Target: CinA C-terminal domain-containing protein from Sordariomycetidae.

Target sequence: MSTHTLPSTSGGTENPLDLAIQIIALLTCTNQTLAVAESLTAGSLMAALTSAPGASAVFRGGVVSYTTELKQHLLHVDGALIAREGAVHPDVAAQMAEGVRRRTTVAGAETTTWGVGTTGVAGPDEQDGKPPGTVYIGVAGPEGARSWGPFRFPGDREMVREAAVGEALARLREVLVERRG

Starting binder sequence: SEAEKEVKRLEKILKSKLDQIKKILKKYGEPSLLDNPSARARDEEDTKELGILAVEAIYIMDKLEKSGLYNFTDEEIEQYKEDKKFVYKVAAGN

This is the structural model for those sequences.
Amino acid sequence: MSTHTLPSTSGGTENPLDLAIQIIALLTCTNQTLAVAESLTAGSLMAALTSAPGASAVFRGGVVSYTTELKQHLLHVDGALIAREGAVHPDVAAQMAEGVRRRTTVAGAETTTWGVGTTGVAGPDEQDGKPPGTVYIGVAGPEGARSWGPFRFPGDREMVREAAVGEALARLREVLVERRG
Amino acid sequence: SEAEKEVKRLEKILKSKLDQIKKILKKYGEPSLLDNPSARARDEEDTKELGILAVEAIYIMDKLEKSGLYNFTDEEIEQYKEDKKFVYKVAAGN
């Protein structure tokens, strides 16, 4: 009898649309909401999320805080942290996630349930002492913010951005599924 | 090993979630009830439960695939592929 391990290609790297559909389904089913704060991913994360049917019921919006100043101004990321550690840092990703969660809460509405932050180096040059492909992801929710990284994604700018989007979606789904137990 | 025990635990949970999905869907796919299409709309609570179960199953499948710690026979691989197509369709259902 021949045996096989599960092929990595059968489910090792999920299509961003499939992840987005799953995330939108979970948020819809639990009556929760989402916003995202992007830097290196330049709007591609929210584009992936809004490609899923039904996204408008749960996805509130987001910002692309591409410059350091906008991370501070729009998302209230700690300026002393950025001055000390640079913008490509796990705590910056976590603060971006919490910041967008707060900033997308309009008067009279419930606080946005979840926020996601992405920051990193798409390349080709280094940034903040970090090589191209370095990415941090933050997720913020009602019980606080978490961060993941550094990820070291290979390839050119577009490959790094695509990988960062997929990883951000995968980490958000992980948080959503594991909170349910 | 502890890793092998975890894989067996995940396989058991996956089977349970697949069985729950099938049980719910059986309410709506009974051939003898092919009479009033408008009366066959899924209950809102069942629709929510199907969505949650399907995404949880997909997540477990991702964990199993990343583990690399088990072997399937050719028949088991084919069943797994069919189950995966099935849960992706359920997760995408309106």

All structures and binding effects described here are computed predictions, not experimental measurements.

## Variant 1: D74E

Does the mutation D74E leave the binder's affinity intact?

Yes, predicted affinity is about the same, so the starting design remains the incumbent, the best so far. Asp74, in binder helix 4, hydrogen-bonds to target Ser2 and His4. The longer glutamate only grazes them, and binder Thr73 loses contact with target Met1, suggesting that these contacts contribute little.

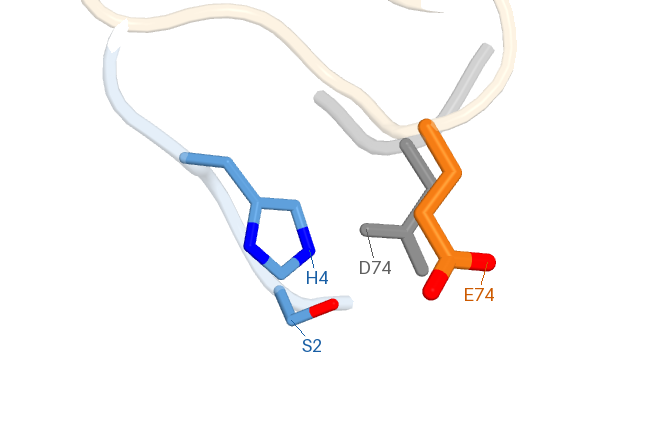
D74E beside target Ser2 and His4, with the old side chain gray, the new one orange and target residues blue. Here and below, any dashes link polar atoms that lie close in one sampled model; the text goes by what most predictions agree on, which may be fewer bonds.

## Variant 2: G68S

Does the G68S variant bind more tightly or more loosely than the incumbent?

Neither; it is predicted to bind about as well and is not adopted. Gly68, in a binder loop, brushes target Thr5. Serine adds a hydroxyl but finds no lasting partner on the target.

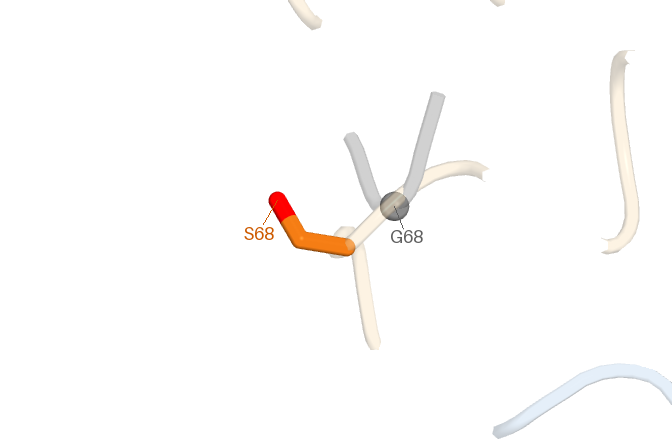
G68S, with no target residue close enough to draw.

## Variant 3: I52M/Y59M

Suppose I52M/Y59M is swapped in. Is that an upgrade for binding?

No, it is a large predicted downgrade. In binder helix 3, Ile52 rests against target Leu26, Cys29 and Arg180, while Tyr59 lies along target Glu174, Val177 and Glu178, hydrogen-bonding to the last. The variant cannot be placed reliably on the target. Flexible methionines may be poor substitutes for a branched side chain and a hydrogen-bonding ring, but neither mutation can be blamed alone.

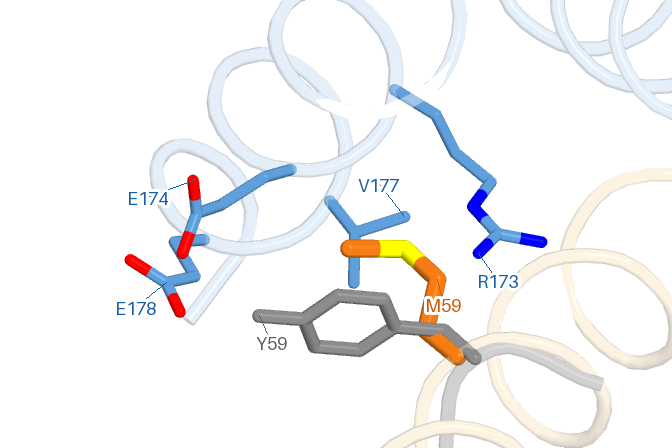
Y59M with target Arg173, Glu174, Val177 and Glu178, the variant overlaid on the earlier design's pose.

## Variant 4: L64I

Is affinity preserved with L64I?

Yes, modelled affinity holds, and the incumbent stays. At this position in binder helix 3, leucine and isoleucine both just skim target Leu6, so moving the side chain's branch probably matters little. Binder Thr73 again parts from target Met1 without evident cost.

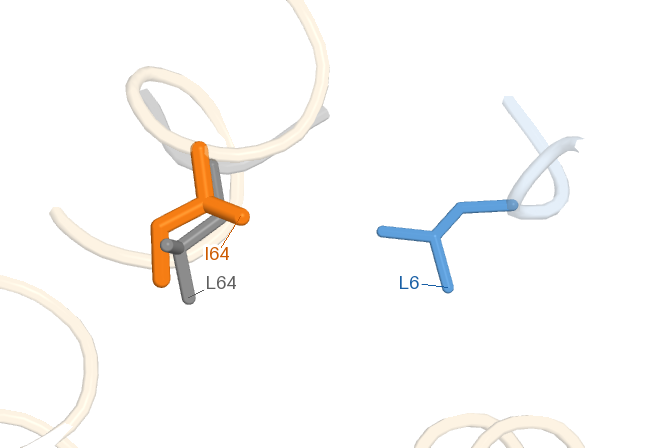
L64I beside target Leu6.

## Variant 5: Y88F

Does Y88F make binding tighter or looser?

Tighter, by prediction, and this variant becomes the incumbent. Tyr88, in binder helix 4, hydrogen-bonds to target Glu14 and leans on Asp18. Phenylalanine gives up that bond and sits against target Thr13 and Asp18. The site may prefer a ring without a hydroxyl, which is costly to take out of water. The gain comes even though binder Lys66 approaches the similarly charged target Arg171 and binder Thr73 leaves target Met1.

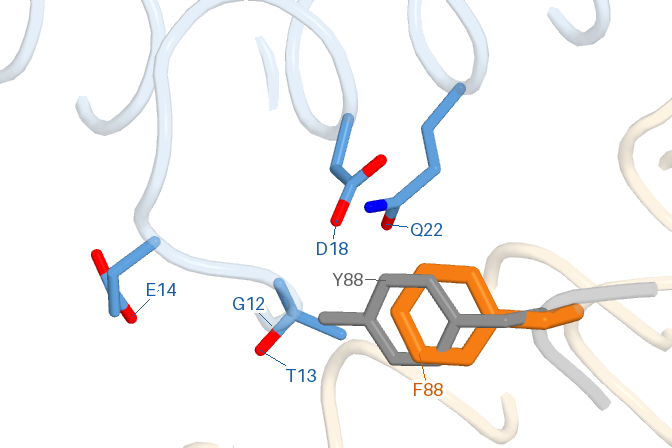
Y88F among target Gly12, Thr13, Glu14, Asp18 and Gln22.

## Variant 6: D74E

With Y88F in place, would D74E be an upgrade?

No, the prediction is more of a wash, and the binder keeps Asp74. This helix 4 aspartate now has no persistent target partner. Glutamate reaches target His4, and binder Thr73 regains target Met1, but contacts at this tip of the target again seem to count for little.

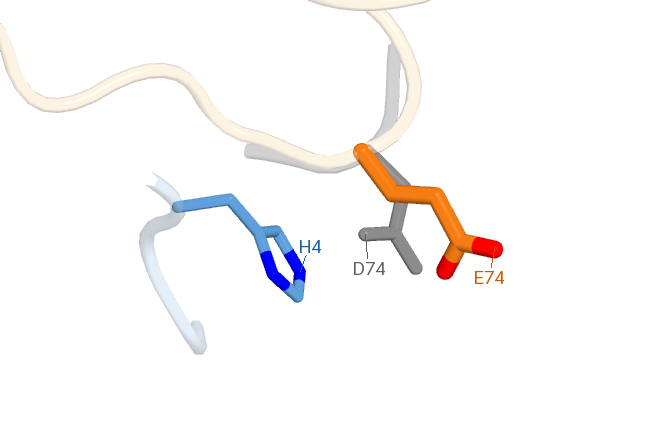
D74E beside target His4.

## Variant 7: Y70L

Does Y70L leave affinity intact?

No, predicted affinity drops. Tyr70, in a binder loop, touches target Leu6, as does the leucine replacing it. Elsewhere, binder Tyr80 and Lys81 lose their hold on target Pro7, while binder Lys66 moves away from target Arg171. The larger aromatic ring may help position helix 4 against the target's N-terminal stretch.

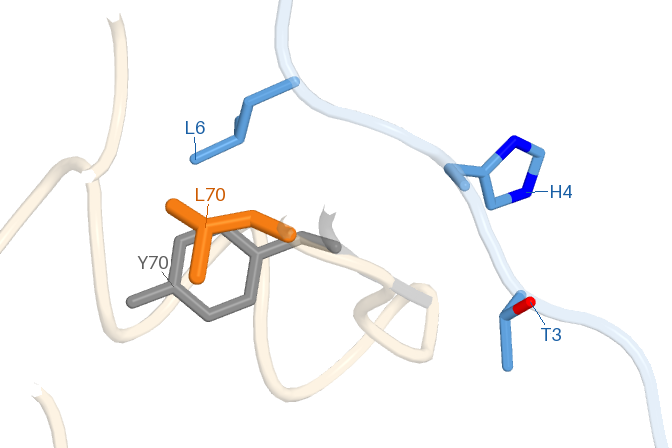
Y70L with target Thr3, His4 and Leu6.

## Variant 8: V55L/F72W

Does the V55L/F72W variant hold the target more tightly or more loosely than the incumbent?

Far more loosely, according to the prediction. Val55, in binder helix 3, meets target Gln22 and Leu26, whereas leucine meets Cys29 and Thr30 in a shifted pose. Binder loop position 72 touches target Leu6 with either ring. New contacts form, including a salt bridge from binder Lys66 to target Glu174, but binder Ile52 leaves target Leu26 and Cys29. Extra bulk plausibly pushes the helix out of register, though the two mutations' effects cannot be separated.

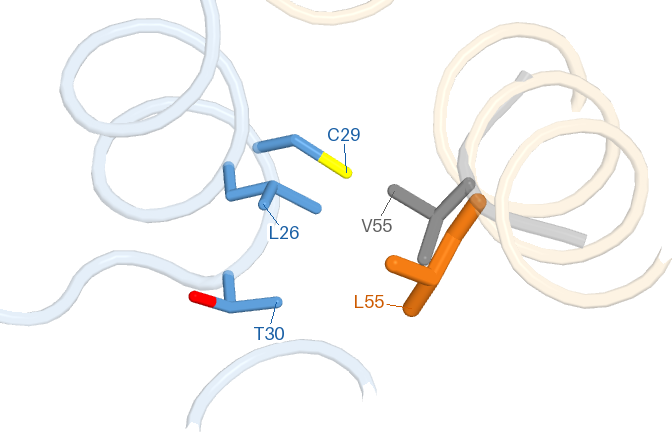
V55L with target Leu26, Cys29 and Thr30, the old binder overlaid on the new pose.

## Variant 9: F88W

Suppose the binder takes on F88W. Does binding improve?

No, it comes out about even in the prediction, so Phe88 stays in binder helix 4. Phenylalanine contacts target Thr13 and Asp18, while tryptophan spreads across Asp18, Ile21 and Gln22. The site apparently has room for a larger ring without rewarding it.

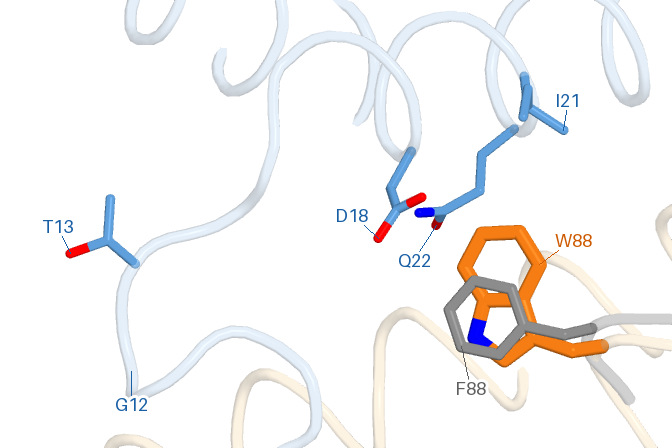
F88W among target Gly12, Thr13, Asp18, Ile21 and Gln22.

## Variant 10: Y28N

Is affinity unchanged by Y28N?

No, predicted affinity actually increases, and Y28N joins Y88F in the incumbent. Neither tyrosine nor asparagine at this position in binder helix 1 keeps contact with the target. Elsewhere, binder Asp62 settles against target Glu14, and binder Lys84 gains a hydrogen bond to target Thr13. The effect seems indirect, and the contacts do not reveal how it arises.

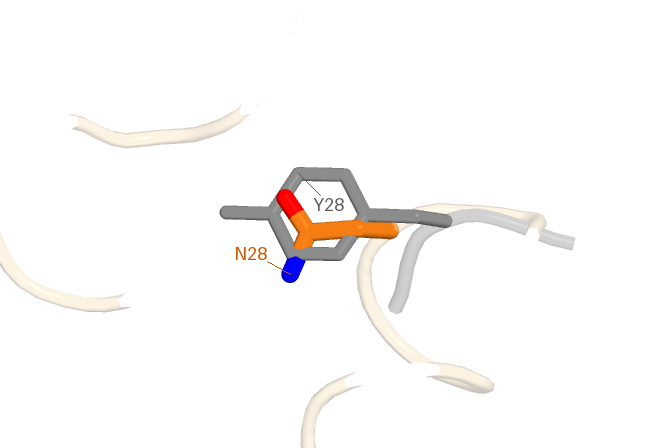
Y28N, with no target residue near enough to show.

## Variant 11: E56Q/K66R

Is binding tighter or looser with E56Q/K66R?

Much looser, as modelled. In binder helix 3, Glu56 forms a salt bridge with target Arg180, and Lys66 forms one with target Glu14. The variant has no dependable binding pose. Glutamine removes the charge behind the first bridge, while arginine keeps the charge of the second but alters its reach and shape. Either or both could be responsible.

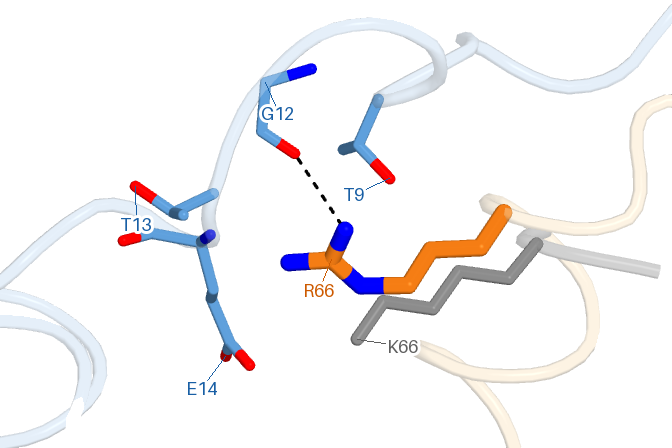
K66R with target Thr9, Gly12, Thr13 and Glu14.

## Variant 12: I52E

Would swapping in I52E be an upgrade?

No, it is a steep computed downgrade. Ile52, in binder helix 3, nestles among target Leu26, Cys29, Thr30 and Arg180. Glutamate holds none of them, and the pose shifts, carrying binder Val55 from target Gln22 and Leu26 to Cys29. This largely nonpolar patch probably disfavors a buried charge, even with an arginine nearby.

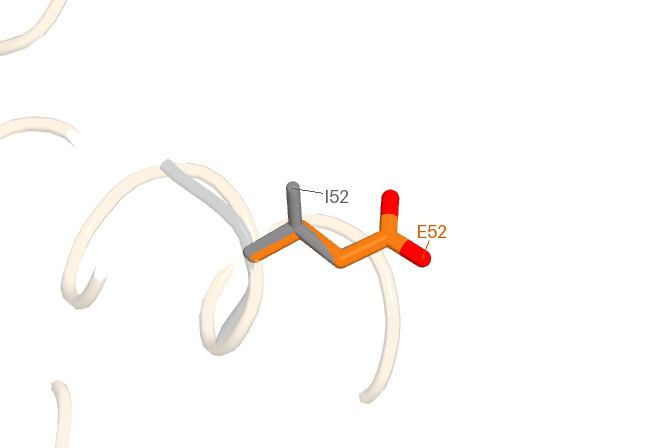
I52E, the old binder overlaid on the new pose, with no target residue close enough to draw.

## Variant 13: I52Y

Does the binder keep its affinity with I52Y?

No, predicted affinity falls sharply. Isoleucine fits against target Leu26, Cys29, Thr30 and Arg180, but with tyrosine no trustworthy arrangement of the complex emerges. Being uncharged is apparently not enough here: the site seems to need a compact, nonpolar side chain.

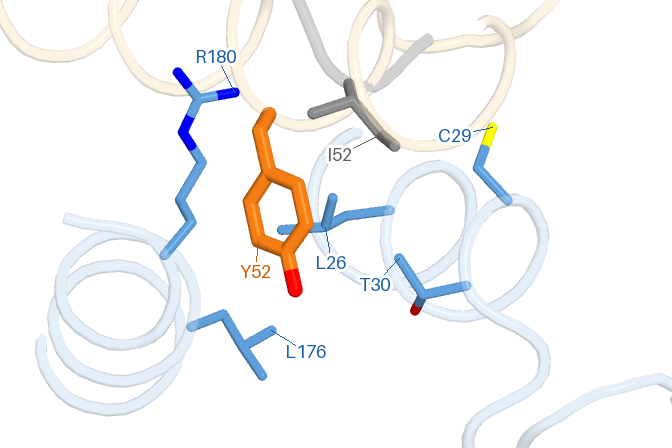
I52Y with target Leu26, Cys29, Thr30, Leu176 and Arg180.

## Variant 14: E45D/E76Q

Does the E45D/E76Q variant bind more tightly or more loosely than the incumbent?

More tightly, by prediction, and both mutations are carried forward. E45D shortens an acidic side chain in binder helix 3, and E76Q removes a charge in helix 4. Neither position engages the target consistently, before or after. Elsewhere, binder Met61 meets target Leu6, binder Glu65 hydrogen-bonds to that leucine's backbone, and binder Lys63 forms a salt bridge with target Glu178. Binder Ile58 and Asp62 release target Thr13, and binder Tyr70 releases target Leu6. This resettling may explain the gain, but neither mutation can be credited alone.

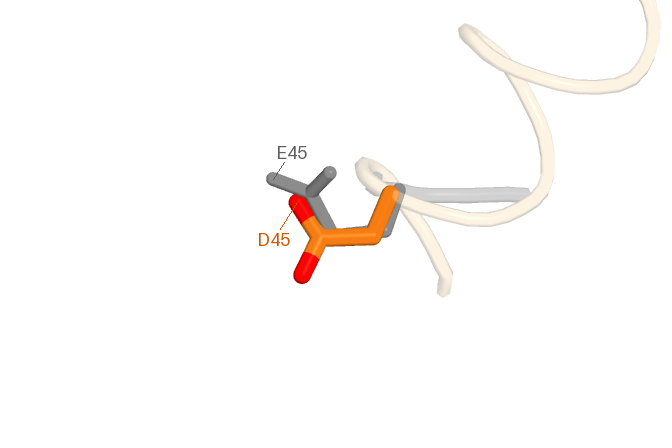
E45D, with no target residue within drawing range.

## Variant 15: N71D

Suppose N71D is introduced. Is that a step up for binding?

No, it is predicted to be a wash, and the incumbent stands. Asn71, in a binder loop, lies against target His4 and hydrogen-bonds to it. Aspartate touches target Thr3 instead, and binder Glu65 loses its hydrogen bond to target Thr9. Both bonds appear dispensable.

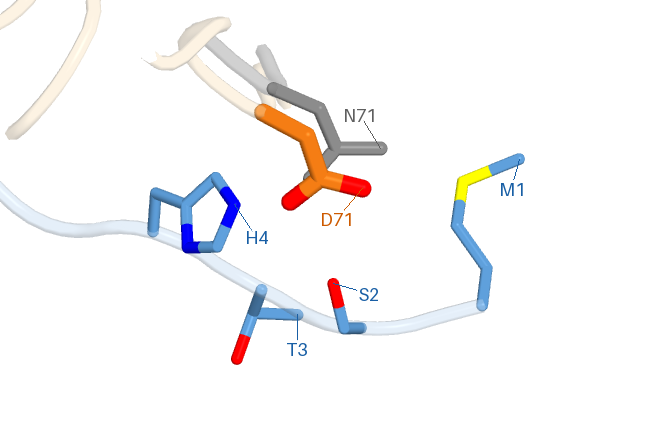
N71D with target Met1, Ser2, Thr3 and His4.

## Variant 16: F88Y

Does F88Y leave the incumbent's affinity intact?

No, modelled affinity drops a long way. Phe88, in binder helix 4, now sits against the nonpolar target residues Ile21 and Pro53. Tyrosine lies against target Asp18 instead. Binder Asp74 gains a hydrogen bond to target His4, but the links from binder Met61 and Glu65 to target Leu6 disappear, as does the bridge from binder Lys63 to target Glu178. As with variant 5, the hydroxyl seems to be the liability.

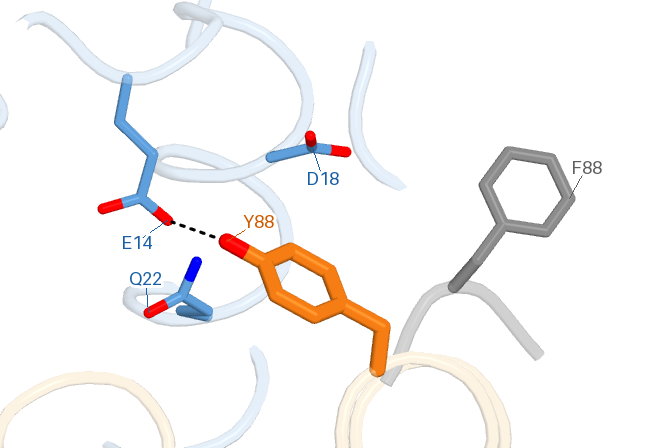
F88Y with target Glu14, Asp18 and Gln22, the old binder overlaid on the new pose.

## Variant 17: P37F

Does P37F tighten or loosen binding?

It loosens predicted binding. Position 37, in binder helix 2, has no regular target contact as either proline or phenylalanine. Hydrogen bonds from binder Glu65 to target Thr9 and from binder Asn71 to target His4 vanish, but variant 15 loses these without penalty, so the contacts do not explain the result. Proline's rigidity may help shape the binder itself.

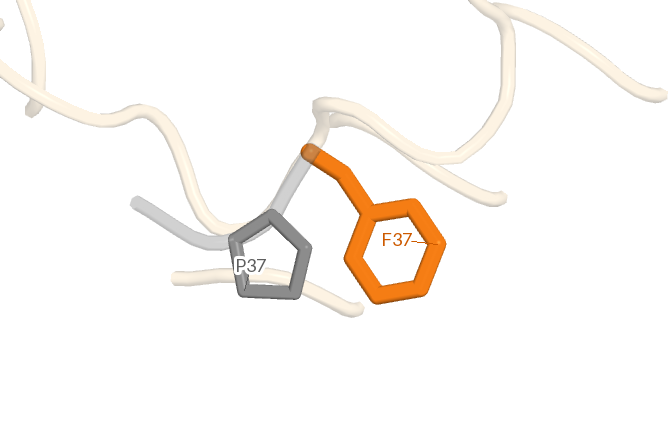
P37F, the old binder overlaid on the new pose, with no target residue near enough to show.

## Variant 18: N36Q/N71D

Would N36Q/N71D be an upgrade for binding?

No, computed binding is about level, and the incumbent stays. Both positions lie in binder loops. Position 36 has no stable target partner either way, and position 71 gives up its hydrogen bond to target His4. The salt bridge from binder Lys63 to target Glu178 and the hydrogen bond from binder Glu65 to target Thr9 also go, suggesting that neither is essential.

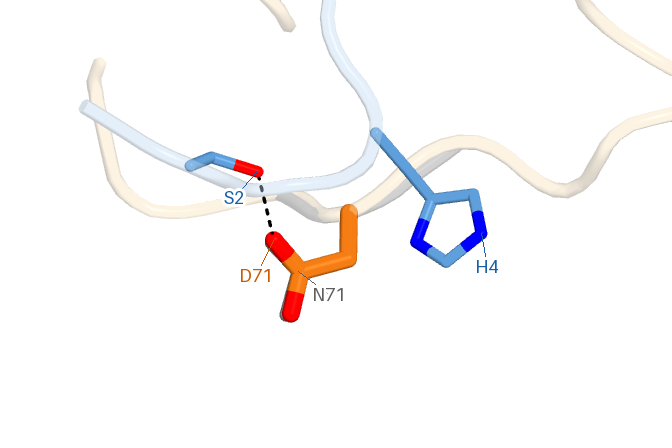
N71D with target Ser2 and His4.

## The resulting design

The best design overall is variant 14, which carries Y28N/E45D/E76Q/Y88F. It is predicted to bind far better than the starting design, with a confidently modelled interface.

Final binder sequence: SEAEKEVKRLEKILKSKLDQIKKILKKNGEPSLLDNPSARARDEDDTKELGILAVEAIYIMDKLEKSGLYNFTDEQIEQYKEDKKFVFKVAAGN

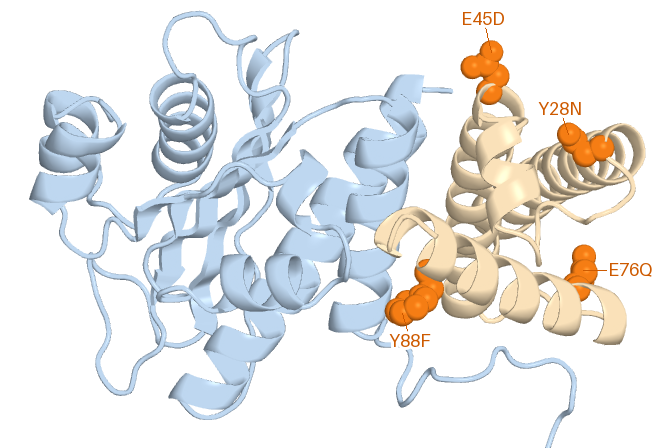
The whole final complex, with the target pale blue, the binder pale orange and side chains that differ from the start as orange spheres.

## What this target wants

The predictions favor a binder whose helix 3 lies closely along the target's helices. Binder position 52 is best served by compact, nonpolar isoleucine against target Leu26, Cys29, Thr30 and Arg180. Nearby, binder Val55 fits against target Gln22 and Leu26, and binder Tyr59 covers target Arg173, Glu174, Val177 and Glu178. Binder Glu56, Asp62 and Lys66 pair with the opposite charges of target Arg180, Arg173 and Glu14, respectively. These are worth retaining, although positions 55, 56, 59 and 66 are tested only in double mutations, and 62 is never varied.

In binder helix 4, the predictions favor an aromatic ring without a hydroxyl at position 88, where phenylalanine ends up against target Ile21 and Pro53. They also prefer tyrosine to leucine at binder loop position 70, while positions 64, 68, 71 and 74 tolerate the modest changes tried. Away from the interface, they favor Y28N and the E45D/E76Q pair.

The changes they disfavor in the binder are a negative charge or bulky ring at 52, tyrosine at 88, phenylalanine in place of Pro37, and the combinations I52M/Y59M, V55L/F72W and E56Q/K66R.